Researcher: The target is a bacterial CoA-binding domain-containing protein, with this sequence: MNVSDSEIKSLLQSYKSITVYGLSHDPSKPSHYVPVFIREKGWNVLGTYPKEHNVGSFPIFKNLNEIPKEDRKFIDVFRSSDKIPEVVDEIIALGGTEVLWLQLGISHPEAEKKAEDAGIKVVSNRCLIIEYNRFF

The starting minibinder is: NLQERVDKFEILLRLQEKVAAKHRERRRQAGGLMSEDERADDRYVRLQLRELRRLIRRYRRLIREEEAAQ

Structure prediction before any mutation:
């Protein structure tokens, strides 16, 4: 489901915290330098990664349930498309998520519809850096 | 204005071209033995360059159209 430009701009203005699902410690990867970009814009950035660890500059947790609901209303996903169904099942089970953002090159129509049916706004196949610079 | 947006995207494009060069070298070194998440990162970088170039071309066209209408 494609969201309008006005909806994307509104989403980027409505939140101050973001949880990055799949946040990498490797600064050469988009799953690291995109979270850095977002933090430089003043957002509170947290992350999850499949293996428990802290990456120096970000609080990273193994599981979403370790992050307070107020900090995971907006979830940004850096996982391959085949992993998206399990990510969606997890966020629905925990509750509290309002926005699911699948980064550029990531989409899964069936899982996206499941999230939408559960009341979550879904943006897919979009680069946060590009969208932010389009509007701000 | 449109020119400021083009300037911003051109700066970003130059930075991301350097990132893409690192990913091309990583892909070459891996010889096709990349995980699904690594392939997704590589795809992101390639698609981002393509989107930046497309946006810059679109905005430059719109600027030319505005100048021609004056």
């Amino acid at each position: 489901m494609n969201v309008s430009d006005s909806e994307i701009k509104s989403l980027l203005q409505s939140y101050k915290s973001i949880t990055v699902y799949g946040l990498s410690h490797d600064p050469s990867k988009p799953s690291h330098y995109v979270p850095v970009f977002i933090r430089e814009k003043g957002w509170n950035v947290l992350g999850t990664y499949p293996k428990e660890h802290n990456v120096g500059s970000f609080p990273i947790f193994k599981n979403l349930n370790e992050i307070p609901k107020e900090d995971r209303k907006f979830i940004d996903v850096f996982r391959s498309s085949d992993k998206i169904p399990e990510v969606v099942d997890e966020i629905i089970a925990l509750g509290g998520t309002e926005v699911l953002w699948l980064q550029l090159g990531i989409s899964h129509p069936e899982a996206e519809k499941k999230a939408e049916d559960a009341g979550i706004k879904v943006v897919s196949n979009r680069c946060l850096i590009i969208e932010y610079n389009r509007f701000f | 204005n449109l020119q400021e947006r083009v300037d911003k995207f051109e700066i970003l494009l130059r930075l991301q071209e350097k990132v893409a060069a690192k990913h091309r070298e990583r892909r070459r070194q891996a010889g096709g033995l990349m995980s699904e998440d690594e392939r997704a990162d590589d795809r992101y970088v390639r698609l981002q360059l393509r989107e930046l170039r497309r946006l810059i071309r679109r905005y430059r066209r719109l600027i030319r159209e505005e100048e021609a209408a004056q």

Modeller: All structures and binding outcomes here are computational estimates, and none has been measured.

Researcher: The first replacement is p.Arg5Lys, in the binder's first helix, where Arg5 only grazes the target's Arg134. What happens?

Modeller: Predicted affinity increases, and this design becomes the parent sequence. Lys5 forms a hydrogen bond to the backbone of Arg134. The slimmer side chain probably reaches that backbone more easily while keeping its positive charge.

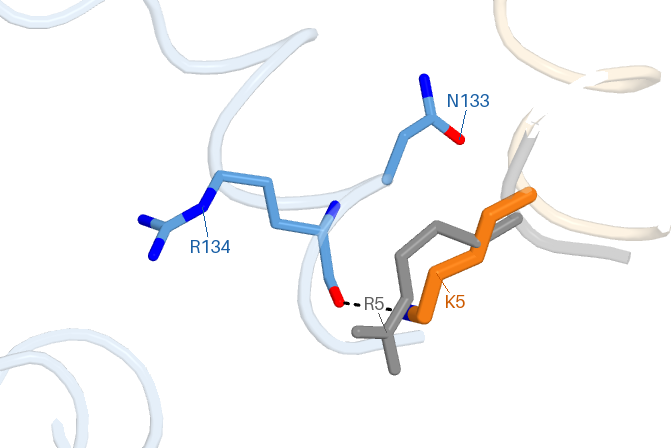
The p.Arg5Lys replacement near target Asn133 and Arg134, with the old side chain gray, the new one orange and target residues blue. The close-ups each come from a single predicted structure, whose polar contacts are dashed; the discussion ignores those that don't recur across predictions.

Researcher: On the same helix, Lys8 rests against the target's Asn133. What does p.Lys8Glu do?

Modeller: Computed binding goes down, so Lys8 stays. Glu8 hardly reaches Asn133, although the binder's Lys5 and Leu55 pick up contacts nearby. The shorter side chain may cover Asn133 less well, and the reversed charge could also matter.

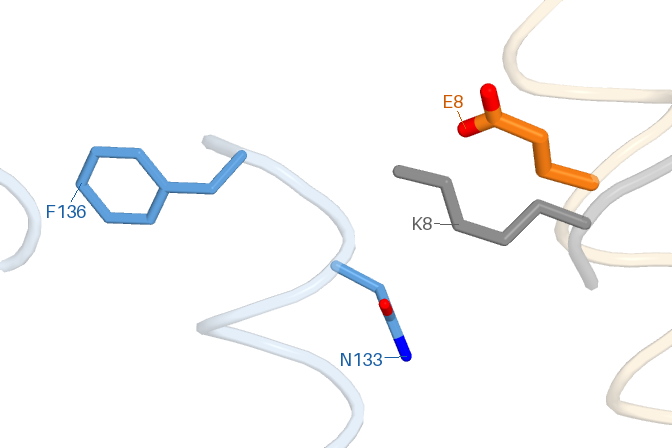
The p.Lys8Glu replacement with target Asn133 and Phe136.

Researcher: Its neighbour Phe9 lies against target Asn133 and Arg134. How does p.Phe9Glu compare?

Modeller: It is inferior by the score and is dropped. Glu9 keeps only a faint contact with Asn133. An acid might seem a good partner for Arg134, but no salt bridge appears, suggesting that the ring's broad surface is more useful here.

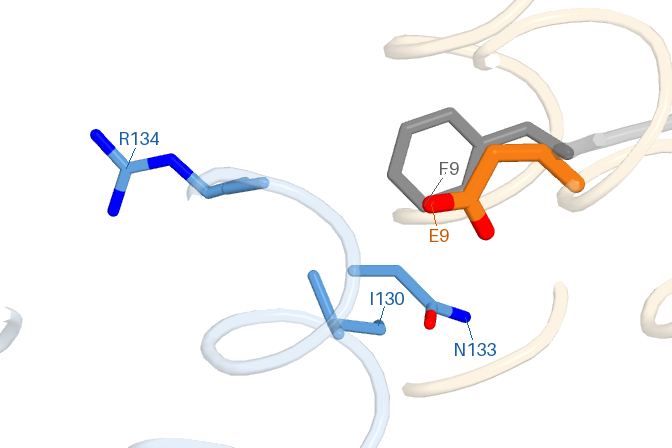
Binder position 9 in p.Phe9Glu, beside target Ile130, Asn133 and Arg134.

Researcher: In the second helix, Leu55 just brushes the target's Ile130. What about p.Leu55Pro?

Modeller: Predicted affinity decreases sharply, and leucine is retained. Pro55 has no steady target contact. Despite some gains elsewhere, the binder's distant Asp37 loses its bonds to target Arg79 and Ser80. Proline lacks the backbone hydrogen a helix needs, so it probably distorts the helix that presents these residues.

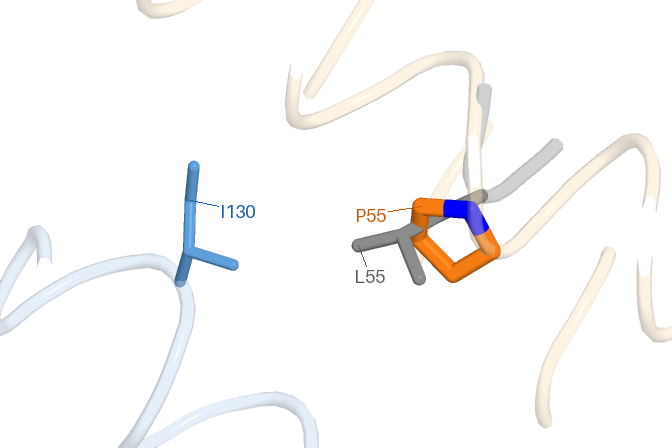
The p.Leu55Pro replacement and target Ile130.

Researcher: Tyr44, also in the second helix, contacts target Pro30, Phe78, Gln103, Leu104 and Cys127. How does p.Tyr44Trp fare?

Modeller: Computed binding goes down, so it is not kept. Trp44 holds those contacts, reaches Tyr33 and Val34, and hydrogen-bonds to Gln103. However, the binder's Asp37 and Ala40 lose their hold on the target's Arg79–Ser80 loop. The larger ring may gain local contacts by pushing the helix out of position.

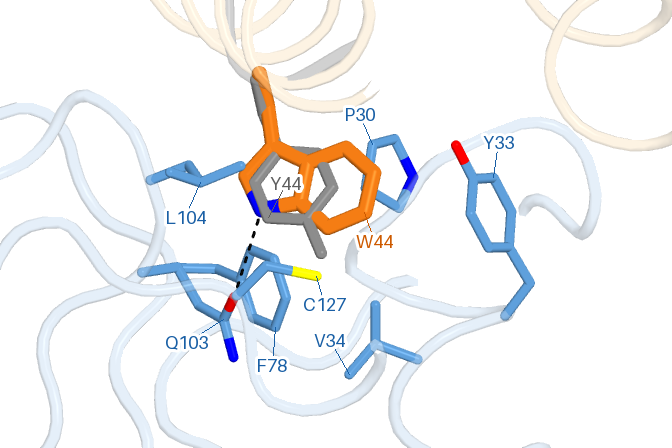
The p.Tyr44Trp replacement among target Pro30, Tyr33, Val34, Phe78, Gln103, Leu104 and Cys127.

Researcher: Back at Phe9, against target Asn133 and Arg134, what does p.Phe9Met give?

Modeller: A design inferior to the parent sequence by the score, so Phe9 remains. Met9 touches both residues, but binder Lys8 shifts from Asn133 to the Phe136 backbone, and binder Arg26 loses its salt bridge to target Asp26. A flexible chain may seat the helix less firmly than a rigid ring.

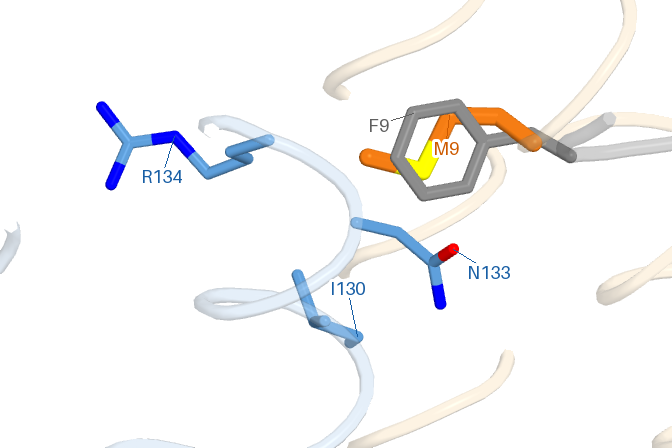
The p.Phe9Met replacement with target Ile130, Asn133 and Arg134.

Researcher: Leu12, in the first helix, sits against target Ile129. What follows from p.Leu12Asp?

Modeller: Predicted affinity decreases, and Leu12 stays. Asp12 leaves Ile129 and only skims Asn133, while new hydrogen bonds elsewhere come with lost contacts at target Ser80. A short, charged side chain is probably a poor cover for a hydrophobic isoleucine.

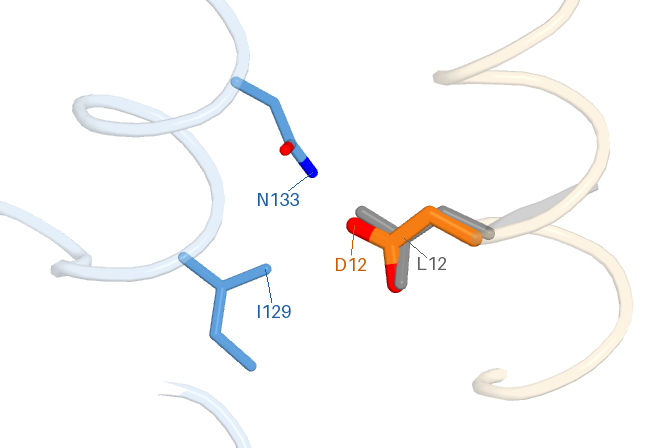
The p.Leu12Asp replacement near target Ile129 and Asn133.

Researcher: In the second helix, Leu52 meets target Ile130. And p.Leu52Phe?

Modeller: Computed binding goes down, so the parent sequence stands. Phe52 still meets Ile130, but binder Leu12 slips from target Ile129 to Asn133, and contacts with target Tyr33 and Ser80 are lost. The added bulk seems to disturb the fit of both helices.

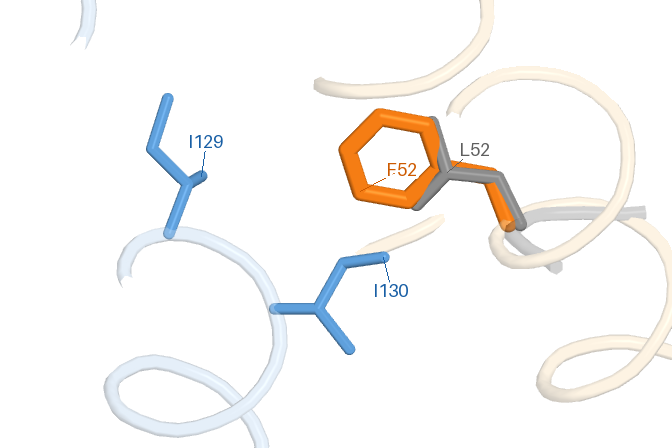
The p.Leu52Phe replacement beside target Ile129 and Ile130.

Researcher: Gln16, in the first helix, lies against target Tyr33 and hydrogen-bonds to it. What does p.Gln16Met do?

Modeller: Predicted affinity is about the same, and Gln16 is retained. Met16 still lies against the ring without the hydrogen bond, while binder Gln48 forms one to Tyr33. That exchange may explain why the loss costs so little.

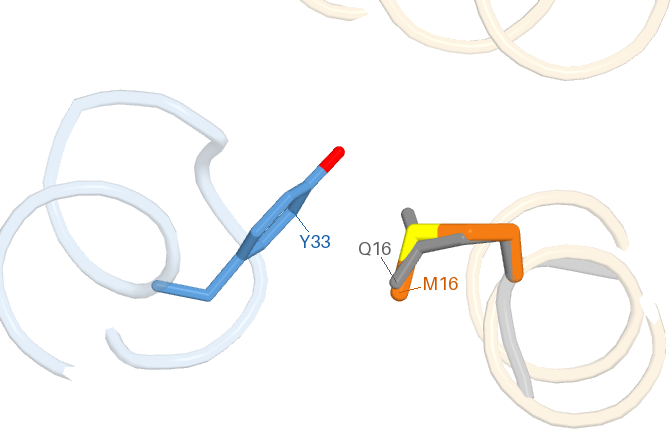
The p.Gln16Met replacement and target Tyr33.

Researcher: Next is p.Tyr44Thr, replacing the ring that touches target Pro30, Phe78, Gln103, Leu104 and Cys127. How does it compare?

Modeller: It is superior by the score, and the parent sequence now carries p.Arg5Lys/p.Tyr44Thr. Thr44 touches only Pro30 and Leu104, but hydrogen-bonds to the Leu104 backbone. Binder Gln48 also gains packing and a hydrogen bond with target Tyr33. Taken with the tryptophan result, this suggests that a small polar side chain lets the helix settle better than a large ring does.

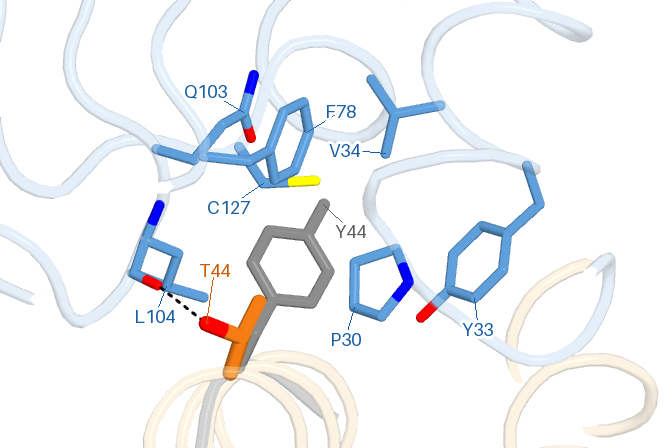
The p.Tyr44Thr replacement among target Pro30, Tyr33, Val34, Phe78, Gln103, Leu104 and Cys127.

Researcher: Phe9 still contacts target Asn133 and Arg134. What happens with p.Phe9Tyr?

Modeller: Computed binding goes down steeply, and the replacement is rejected. No reliable bound arrangement emerges, so there are no new contacts to interpret. The extra hydroxyl might lack room or a hydrogen-bond partner, but that is conjecture.

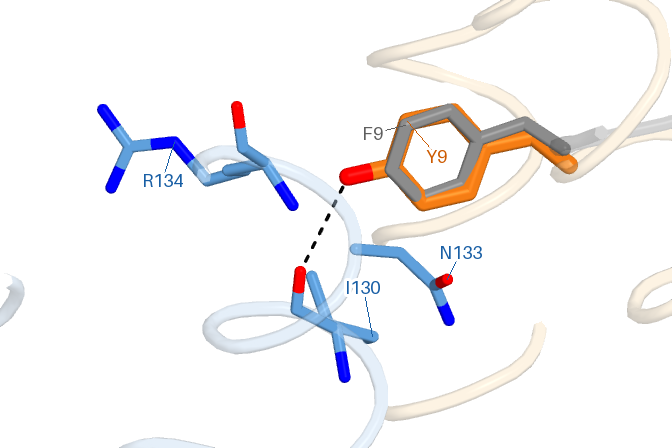
Binder position 9 in p.Phe9Tyr, with target Ile130, Asn133 and Arg134.

Researcher: Leu47, in the second helix, leans on target Leu104. What about p.Leu47Tyr?

Modeller: This design is far inferior by the score, so Leu47 stays. Its placement on the target is too uncertain to read contacts from. A long ring with a polar tip may not fit where the two leucines meet.

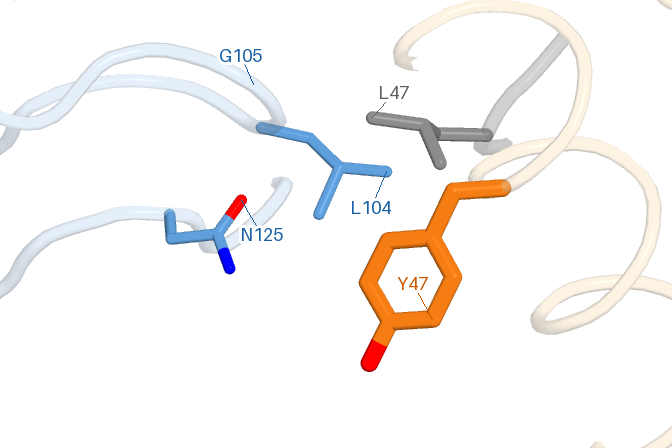
The p.Leu47Tyr replacement with target Leu104, Gly105 and Asn125.

Researcher: The adjacent Gln48 hydrogen-bonds to target Tyr33 and touches Tyr33, Leu104 and Cys127. How does p.Gln48Arg fare?

Modeller: There is a large decrease in predicted affinity, and Gln48 is kept. The prediction cannot settle on a complex. Arginine would bring extra length and a charge into largely nonpolar surroundings, which plausibly suit neutral glutamine better.

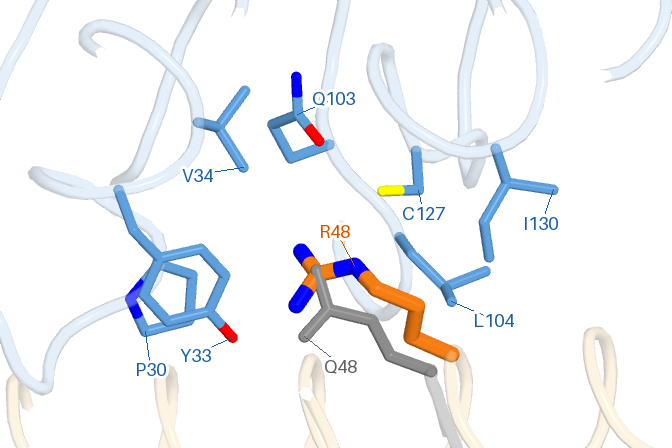
The p.Gln48Arg variant laid onto the parent's pose, with target Pro30, Tyr33, Val34, Gln103, Leu104, Cys127 and Ile130.

Researcher: Earlier in that helix, Asp37 forms a salt bridge with target Arg79 and a hydrogen bond to the Ser80 backbone. What does p.Asp37Gln do?

Modeller: Computed binding goes down a long way, so Asp37 remains. There is no trustworthy model of this complex. Glutamine can hydrogen-bond, but it is longer and uncharged, so losing the charge pair with Arg79 is a likely cause.

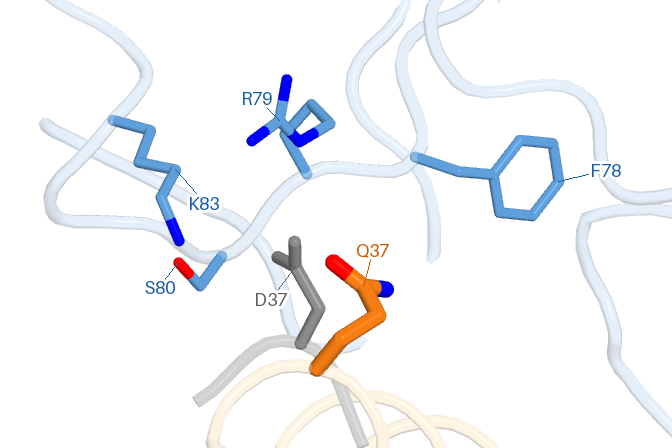
The p.Asp37Gln variant overlaid on the parent's pose, with target Phe78, Arg79, Ser80 and Lys83.

Researcher: In the first helix, binder Arg26 forms a salt bridge with target Asp26 and a hydrogen bond to Ser28. And p.Arg26Ile?

Modeller: The two designs are comparable by the score, and the parent sequence is unchanged. Ile26 loses both bonds and only brushes Ser28. Those bonds may be worth little because water competes for them, so salt bridges need not be equally valuable.

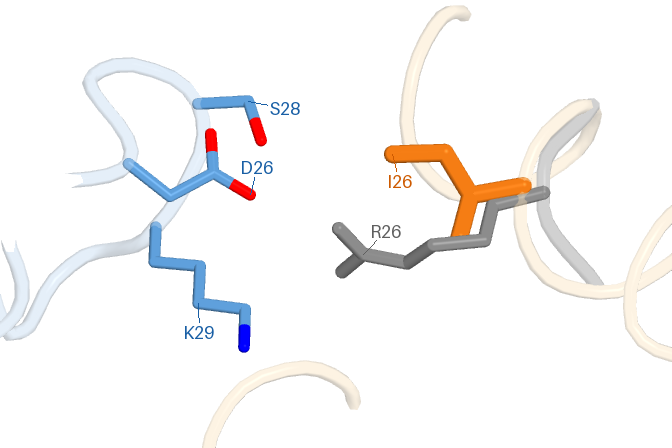
The p.Arg26Ile replacement near target Asp26, Ser28 and Lys29.

Researcher: One helical turn back, Lys22 has only a glancing contact with target Ser28. What comes of p.Lys22Val?

Modeller: Predicted affinity increases, and Val22 joins Lys5 and Thr44 in the parent sequence. It touches Ser28 just as lightly, and the contacts do not explain the gain.

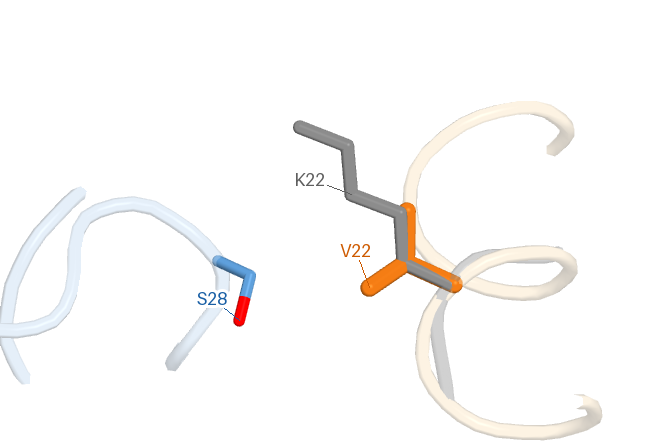
The p.Lys22Val replacement and target Ser28.

Researcher: Phe9 now rests against target Ile130, Asn133 and Arg134. How does p.Phe9Leu compare?

Modeller: Computed binding goes down, and phenylalanine is retained. Leu9 reaches only Asn133, and binder Lys8 and Leu12 lose their contacts with that residue. Together with the glutamate, methionine and tyrosine results, this suggests that the site needs phenylalanine's particular shape as well as its nonpolar character.

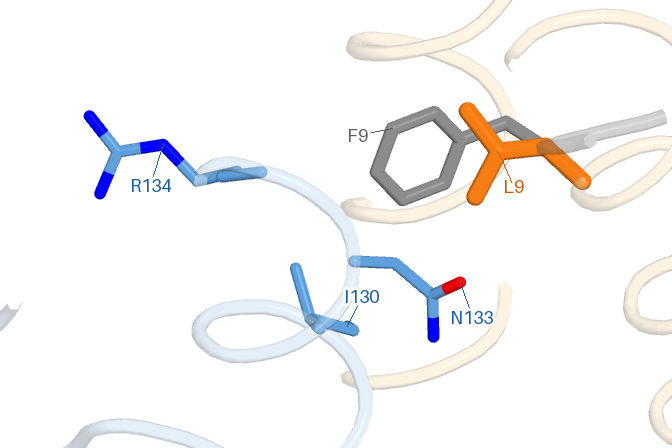
The p.Phe9Leu replacement beside target Ile130, Asn133 and Arg134.

Researcher: Glu36, in the second helix, sits close to the like-charged target Asp82. What does p.Glu36Gln do?

Modeller: Predicted affinity is essentially unchanged, so Glu36 stays. Gln36 replaces the like-charge pairing with a hydrogen bond to Asp82. Solvent may already screen the repulsion, leaving little to gain.

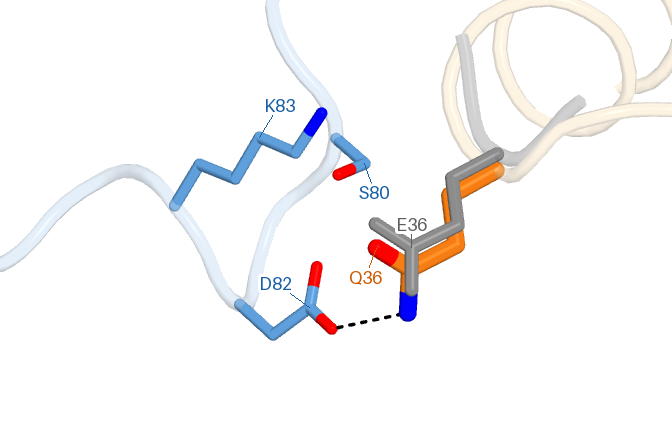
The p.Glu36Gln replacement with target Ser80, Asp82 and Lys83.

Researcher: Which design is best overall?

Modeller: The one carrying p.Arg5Lys/p.Lys22Val/p.Tyr44Thr. It is far superior to the starting design by the score, and its interface is predicted with confidence.

Its sequence is: NLQEKVDKFEILLRLQEKVAAVHRERRRQAGGLMSEDERADDRTVRLQLRELRRLIRRYRRLIREEEAAQ

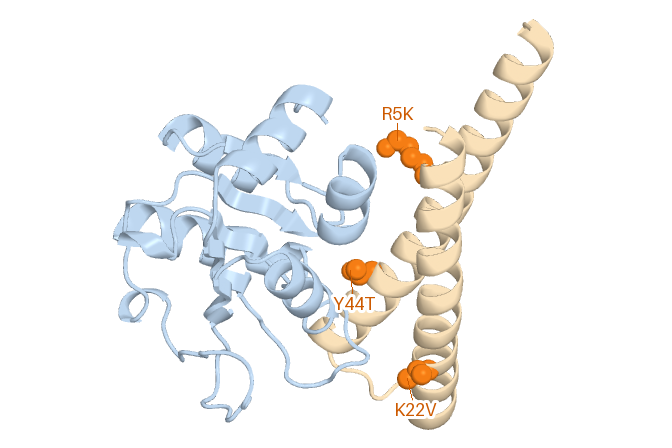
The whole final complex, with the target pale blue, the binder pale orange and side chains that differ from the start as orange spheres.

Researcher: What does this target want from a binder?

Modeller: Along the target's Ile129–Arg134 stretch, the predictions favor nonpolar side chains of the right size: phenylalanine at binder position 9 and leucines at 12 and 52. Lysines at 5 and 8 add hydrogen bonds to the backbone there.

Around target Pro30, Tyr33, Leu104 and Cys127, they favor a small hydrogen-bonding threonine at binder position 44, leucine at 47 and neutral glutamine at 48. Binder Asp37 appears to be an important anchor to target Arg79. Binder positions 16, 26 and 36 tolerate the alternatives tried, and valine is preferred to lysine at 22 for reasons that remain unclear.

The predictions argue against acids at binder positions 8, 9 and 12, larger rings at 9, 44, 47 and 52, arginine at 48, glutamine at 37 and proline within the second helix. They favor side chains that let both helices sit well, even when that means fewer contacts at one position.